# Substitutions in a minibinder against a DJ-1/PfpI family protein

The target was a DJ-1/PfpI family protein from Actinomycetes.

Target sequence: MFERGGIVSSVCHGYCGLLNTRLSDGSYLIAGRKMTGFAWQEEVLARVDKLVPYNAEEEAKARGALYEKAKLPFVSYAVVDGNLVTGQNPGSAKETAEKVAELL

Starting binder sequence: GRVVIHGVLIVVIPVDVPDPGDEVIEADKHTRVLRLKTLGLAGRTIWFYATLQYSSEDPDEEDYKRALEASKKMANEMADTIIKKYEKLKNQ

Folding the sequences together gives this model.
């Protein structure tokens, strides 16, 4: 895991891969961290809300994430919290990558 | 079932930290994380993963391949952006 000063980053539904990730002490990696990911409103607008297995936005919040999103769907939005860098949607990929580069 | 959504997960590790491994991780029964590629930059190794979410445990092969290719494309674009931005910052 990334307790040794690594960087973790996700874009869009990449944060689904982080929901159950735990630190060595058993706590969720995302607990108490500012982050973003593909919003429920975006899932509804993309017409996949009945196809996805769960509401990832609510699942992140339930695990203690300080989830943030842009006011408008599908606009570029990236959040940096220390070594956690997250982008909301596919259009956020470039901004997210640039912020990762800034931490190198 | 249908593969519905994809994303990219990136892990950056210092070169002196052990490789996290090359694995398909079932983060939950509807989510797989697959290693796509690595990039060496800034004395670090950058791992790119596809994150694929699907409505059933046995996704349709065509949907799976389409989602995986979309993740690969996004990861490649992000890798290029990281390289370009890092070089720009280094030169300032």
């Amino acid at each position: 895991m990334f307790e040794r000063g690594g960087i973790v980053s996700s874009v869009c539904h990449g944060y689904c891969g982080l929901l159950n990730t735990r630190l060595s002490d058993g706590s969720y990696l995302i607990a108490g961290r500012k982050m973003t990911g593909f919003a429920w409103q975006e899932e509804v607008l993309a017409r996949v809300d009945k196809l996805v297995p769960y509401n990832a936005e609510e699942e992140a919040k339930a695990r203690g994430a300080l989830y943030e999103k842009a006011k408008l769907p599908f606009v570029s939005y990236a959040v940096v919290d220390g070594n956690l860098v997250t982008g909301q949607n596919p259009g956020s990929a470039k901004e997210t990558a640039e912020k990762v580069a800034e931490l190198l | 079932g249908r593969v519905v959504i994809h994303g990219v997960l990136i892990v950056v590790i210092p070169v002196d930290v052990p490789d996290p491994g090359d694995e398909v991780i079932e983060a939950d029964k509807h989510t797989r994380v697959l290693r796509l590629k690595t990039l060496g930059l800034a004395g670090r190794t950058i791992w790119f993963y596809a994150t694929l979410q699907y409505s059933s445990e046995d996704p349709d092969e065509e949907d799976y391949k389409r989602a995986l290719e979309a993740s690969k494309k996004m990861a490649n674009e992000m890798a290029d952006t990281i390289i370009k931005k890092y070089e720009k910052l280094k030169n300032q």

All structures and effects on binding were computed, and none was tested experimentally.

## L9V and S55A

In the binder's first strand, L9 rested against target L18, while loop residue S55 grazed target L51. The predicted effect of shortening both was neutral, so the starting design remained the parent sequence. V9 touched target G14 as well as L18, but lost packing elsewhere may have offset this gain.

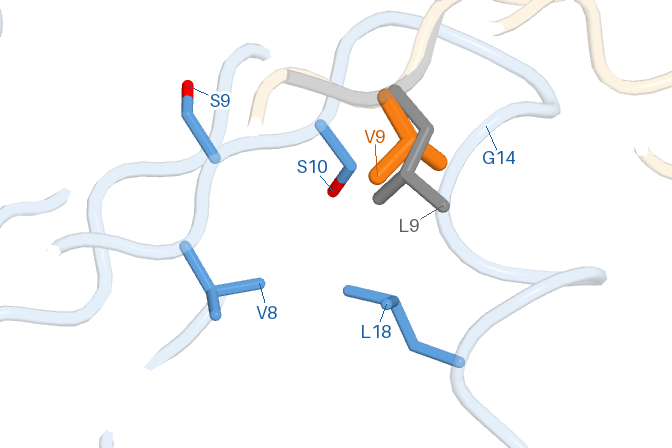
L9V, with the old side chain gray, the new one orange, and target V8, S9, S10, G14 and L18 blue. The close-ups each come from a single predicted structure, whose polar contacts are dashed; only those that persist from model to model count as bonds in the text.

## R44E and Y54F

In the third strand, binder R44 brushed target G5, I7, L103 and L104, and binder Y54 brushed target P53. This variant was neutral in the prediction and was set aside. E44 and F54 also made only glancing contacts, which may explain why reversing a charge and removing a hydroxyl mattered little.

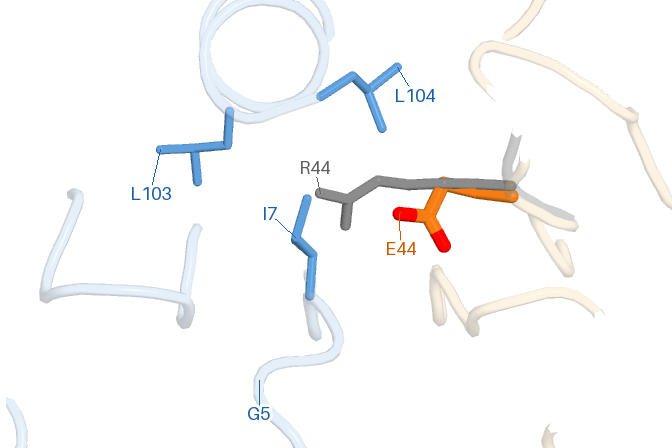
R44E beside target G5, I7, L103 and L104.

## V8T and I82M

Binder V8 paired its backbone with target V11, and I82, in the binder's helix, lay against target A97. The substitutions left predicted binding about the same and were not kept. T8 preserved the backbone hydrogen bond, which needs no particular side chain. M82 reached target V100, but binder V4 lost its packing, perhaps cancelling any benefit.

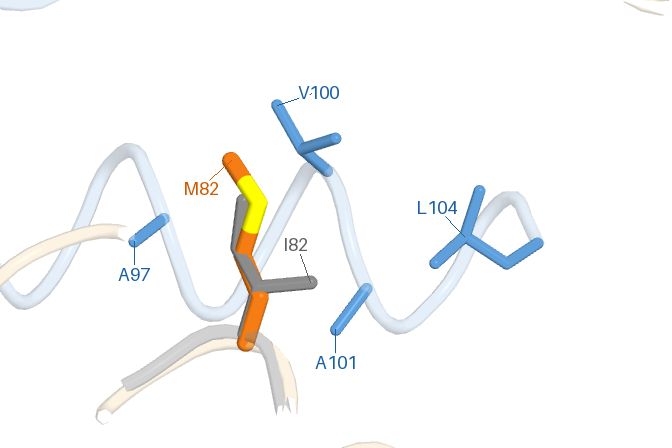
I82M with target A97, V100, A101 and L104.

## A27L, T51Q and L89I

The backbone of binder A27 hydrogen-bonded to target N20, T51 met target H13 and G14, and L89 met target E102. Together the substitutions had a neutral predicted effect, and the parent sequence stood. L27 now touched target G17, Q51 touched target C16, and I89 stayed against E102, suggesting an even exchange of contacts.

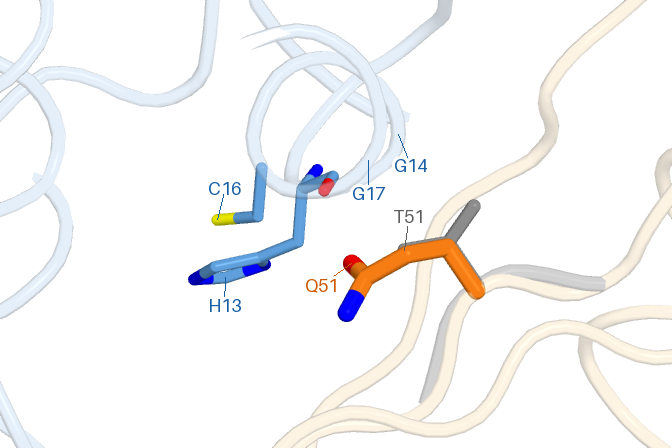
T51Q near target H13, G14, C16 and G17.

## T51M and Q53L

On the binder's third strand, T51 contacted target H13 and G14, while Q53 touched target P53 and hydrogen-bonded to target Y54. The predicted effect was positive, and this variant became the parent sequence. M51 lay across target G14, C16 and G17, and L53 against target P53 and Y54. Nonpolar side chains probably suited the cysteine and rings of this patch well enough to outweigh the lost hydrogen bonding, although neither substitution was tested alone.

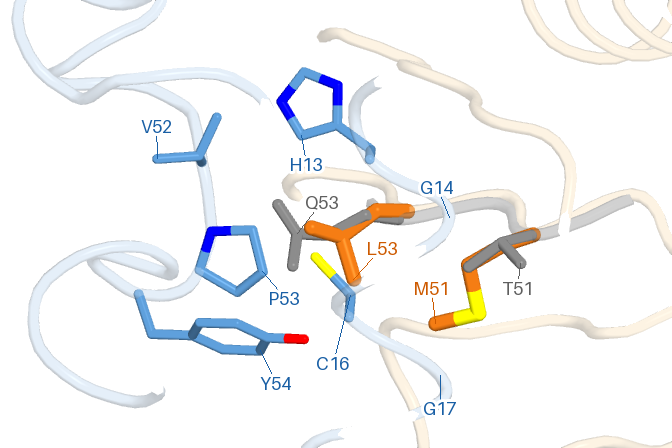
T51M and Q53L with target H13, G14, C16, G17, P53 and Y54.

## G1N and P14A

Binder G1 had no stable target contact, whereas first-strand P14 sat against target G5 and G6. The pair had a negative predicted effect and was discarded. A14 lost those contacts, and N1 only skimmed target L51. Removing proline's ring may have cost both packing and rigidity.

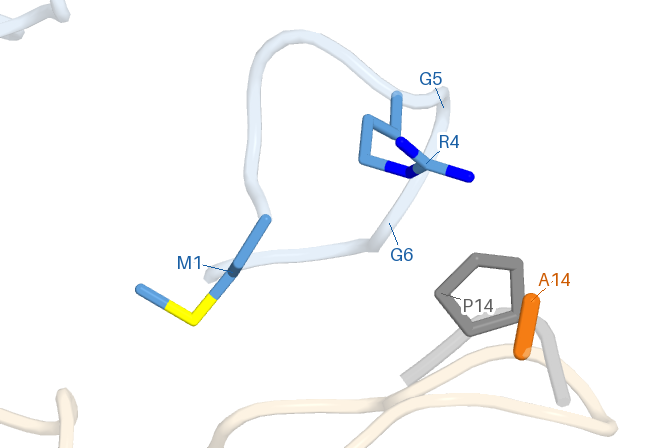
P14A near target M1, R4, G5 and G6.

## V12I, E77A and K85E

Binder V12 paired with target I7. In the helix, E77 had no lasting partner, and K85 lay along target E98, A101 and E102. The predicted effect was neutral, leaving the parent sequence in place. I12 kept the pairing and reached target L104, possibly compensating for repulsion between the new E85 and target E98.

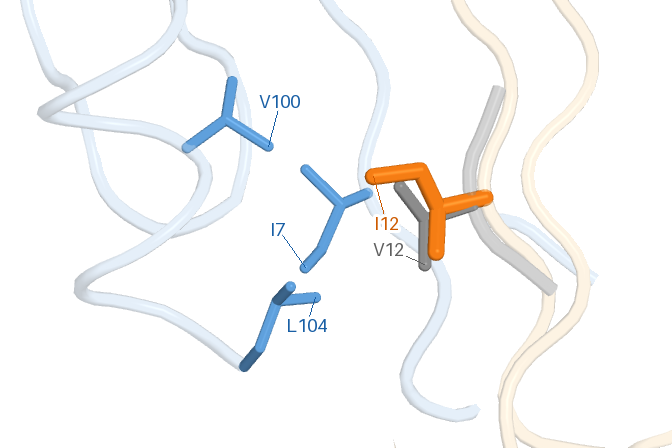
V12I with target I7, V100 and L104.

## L53Y, Y86K and L89I

Binder L53 covered target P53 and Y54, while Y86 and L89 touched target L104 and E102, respectively. The variant was dropped because its predicted effect was negative. Y53 shifted to target H13 and C16, K86 added a hydrogen bond to the L104 backbone, and I89 retained E102. The bulkier tyrosine may have fitted leucine's site poorly, though losing the ring at binder position 86 could also have contributed.

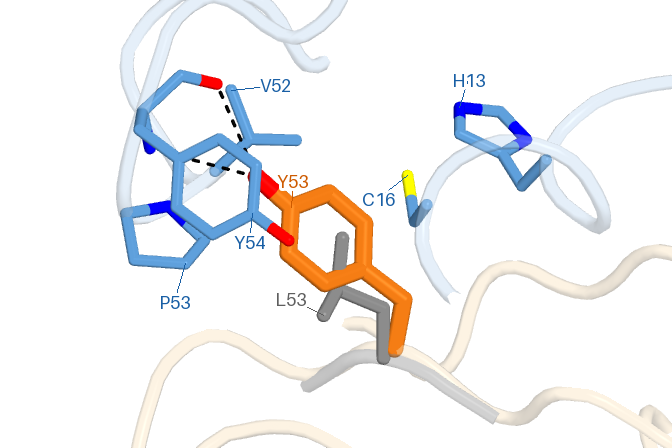
L53Y among target H13, C16, V52, P53 and Y54.

## I5A and V11N

In the first strand, binder I5 contacted target H13 and V52, and binder V11 lightly touched target M1 and I7. These substitutions had a positive predicted effect and were carried forward. A5 retained H13, N11 met target F2, and binder V4 regained target L51 and V52. A smaller residue at position 5 may have let the strand settle, but its contribution could not be separated from that of N11.

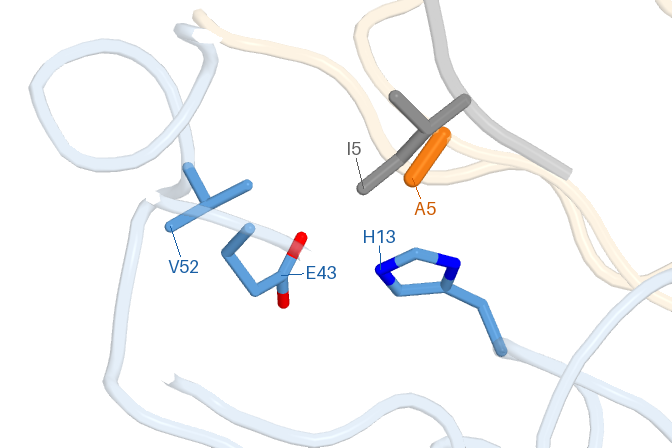
I5A beside target H13, E43 and V52.

## N11Y and R44I

Binder N11 lay against target F2, and R44 against target L104. Making both more hydrophobic had a negative predicted effect, so neither change was kept. Y11 left F2 for target M1 and V8, while I44 stayed on L104. The contacts offered no clear explanation.

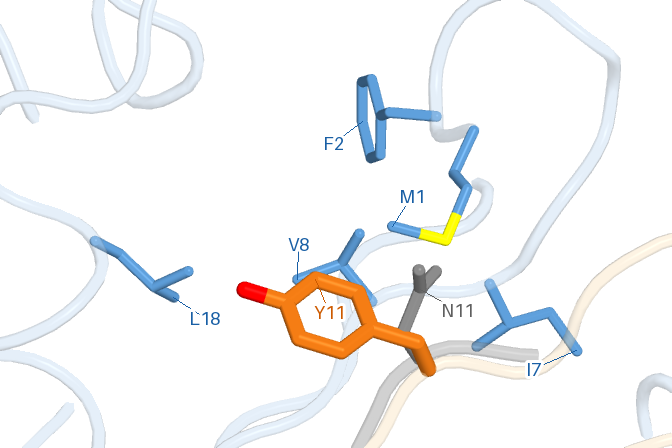
N11Y with target M1, F2, I7, V8 and L18.

## L9V and S55A in a later background

Binder L9 now touched both target G14 and L18, and S55 still grazed target L51. Once again the predicted effect was neutral, and the parent sequence was retained. V9 exchanged L18 for target F2 while A55 remained peripheral, suggesting that either aliphatic residue could serve at position 9.

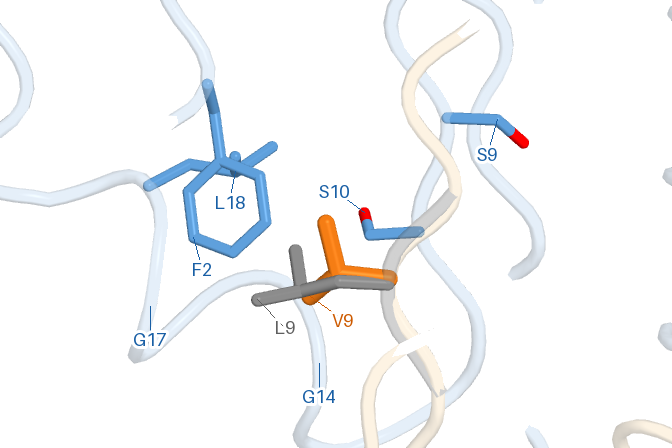
L9V near target F2, G14, G17 and L18.

## L9V, V15E and E26P

Binder L9 contacted target G14 and L18, while loop residues V15 and E26 had no consistent target partners. The predicted effect was positive, making this variant the parent sequence. V9 kept G14, E15 stayed free, and P26 settled against target N20 and T21. Binder I13 and V17 also reached target M1, and V24 reached target V8. Because earlier variants containing L9V were neutral, the loop substitutions were the likelier cause, perhaps through stiffening by proline.

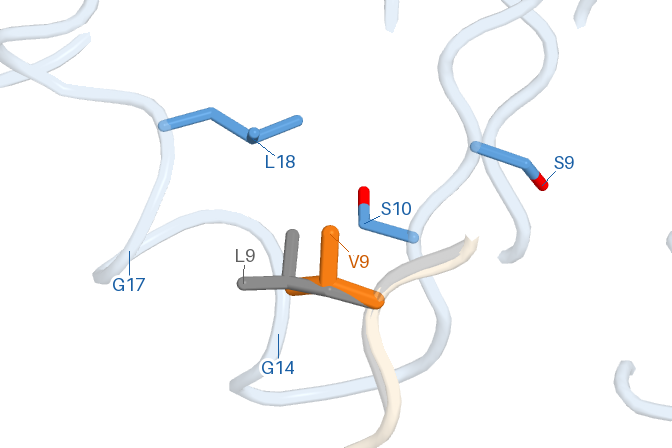
L9V with target S9, S10, G14, G17 and L18.

## V9R, N11D and W47F

Binder V9 touched target G14, N11 now only brushed target I7 and V8, and W47 lacked a stable target contact. With a negative predicted effect, the variant was rejected. R9 hydrogen-bonded to target T21 and the G17 backbone, while D11 and F47 gained nothing. Drawing charged groups out of water along the paired strand may have cost more than the new bonds returned.

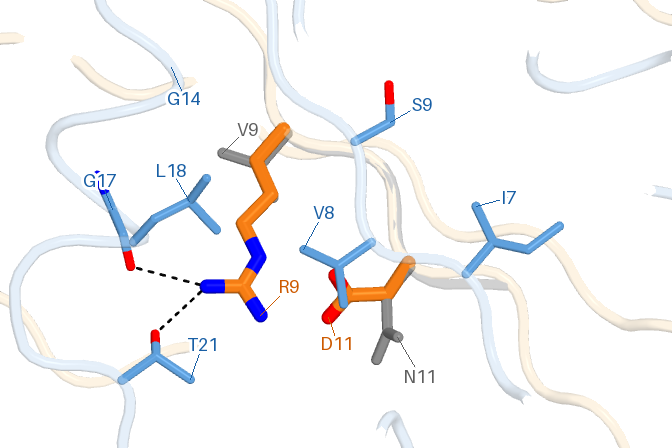
V9R and N11D near target I7, V8, G14, G17, L18 and T21.

## V4M and Y86L

Binder V4 nestled against target L51 and V52, and Y86 against target L104. The effect on predicted binding was negative, and the parent sequence was kept. M4 lost stable contact with the target. L86 still touched L104, but binder I46 no longer did. Looser hydrophobic packing at either site could have accounted for the decline.

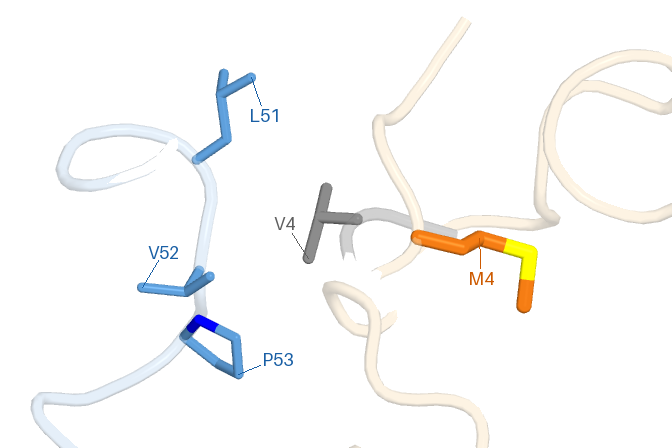
V4M beside target L51, V52 and P53.

## M51L, T81I and L89V

Binder M51 spanned target H13, G14 and C16, T81 met target K94, A97 and E98, and L89 met target E102. This combination had a negative predicted effect and was not adopted. I81 kept the same partners, but binder L51 lost H13 and V89 lost E102. The shorter side chains may have lacked the necessary reach.

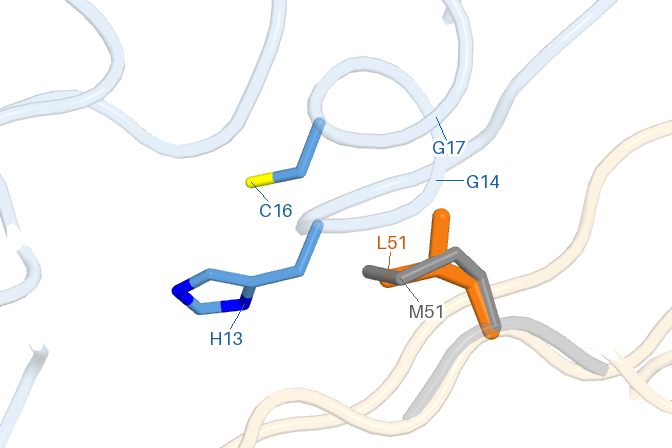
M51L with target H13, G14, C16 and G17.

## I10H and M78V

Binder I10 paired with target S9, and helical M78 lay among target V11, A93, T96 and A97. The predicted effect was negative, so the parent sequence stood. H10 kept the pairing, added a hydrogen bond to S9 and touched target S10, but V78 reached only A93 and A97. Valine probably underfilled methionine's site, although the more polar histidine may also have carried a cost.

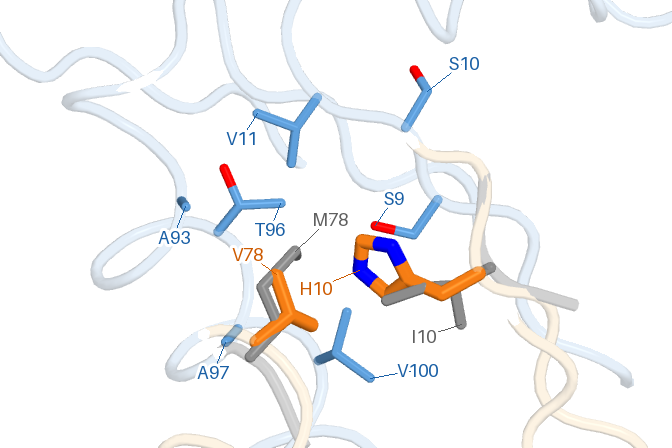
I10H and M78V with target S9, S10, V11, A93, T96 and A97.

## The design with I5A, L9V, V11N, V15E, E26P, T51M and Q53L

The best design combined these substitutions, and their predicted effect relative to the start was large and positive. Its interface was modeled with confidence.

Final binder sequence: GRVVAHGVVINVIPEDVPDPGDEVIPADKHTRVLRLKTLGLAGRTIWFYAMLLYSSEDPDEEDYKRALEASKKMANEMADTIIKKYEKLKNQ

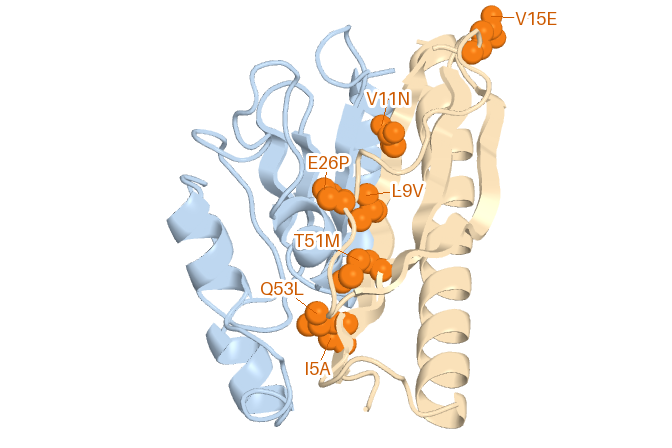
The final complex, with the target pale blue, the binder pale orange and side chains that differ from the start as orange spheres.

The predictions favored a binder strand whose V8, I10 and V12 paired backbones with target V11, S9 and I7. Compact nonpolar residues accompanied it, with binder V4 on target L51 and V52, A5 on target H13, and V9 on target G14. Nearby, they favored methionine at binder position 51 over target H13, G14 and C16, leucine at 53 over target V52, P53 and Y54, and a loop carrying P26 beside target N20 and T21.

The binder's helix supplied long nonpolar side chains, with M74 and M78 against target V11 and A93. Farther along, binder I82 covered target A97 and V100, aromatic Y86 met target L104, and K85 formed a salt bridge with target E102.

The predictions disfavored variants that shortened binder P14, M51, M78 or L89, enlarged V4, put tyrosine at 11 or 53, replaced Y86, or charged positions 9 and 11. These preferences came from combined substitutions, but overall, well-fitted nonpolar packing fared better than added hydrogen bonds.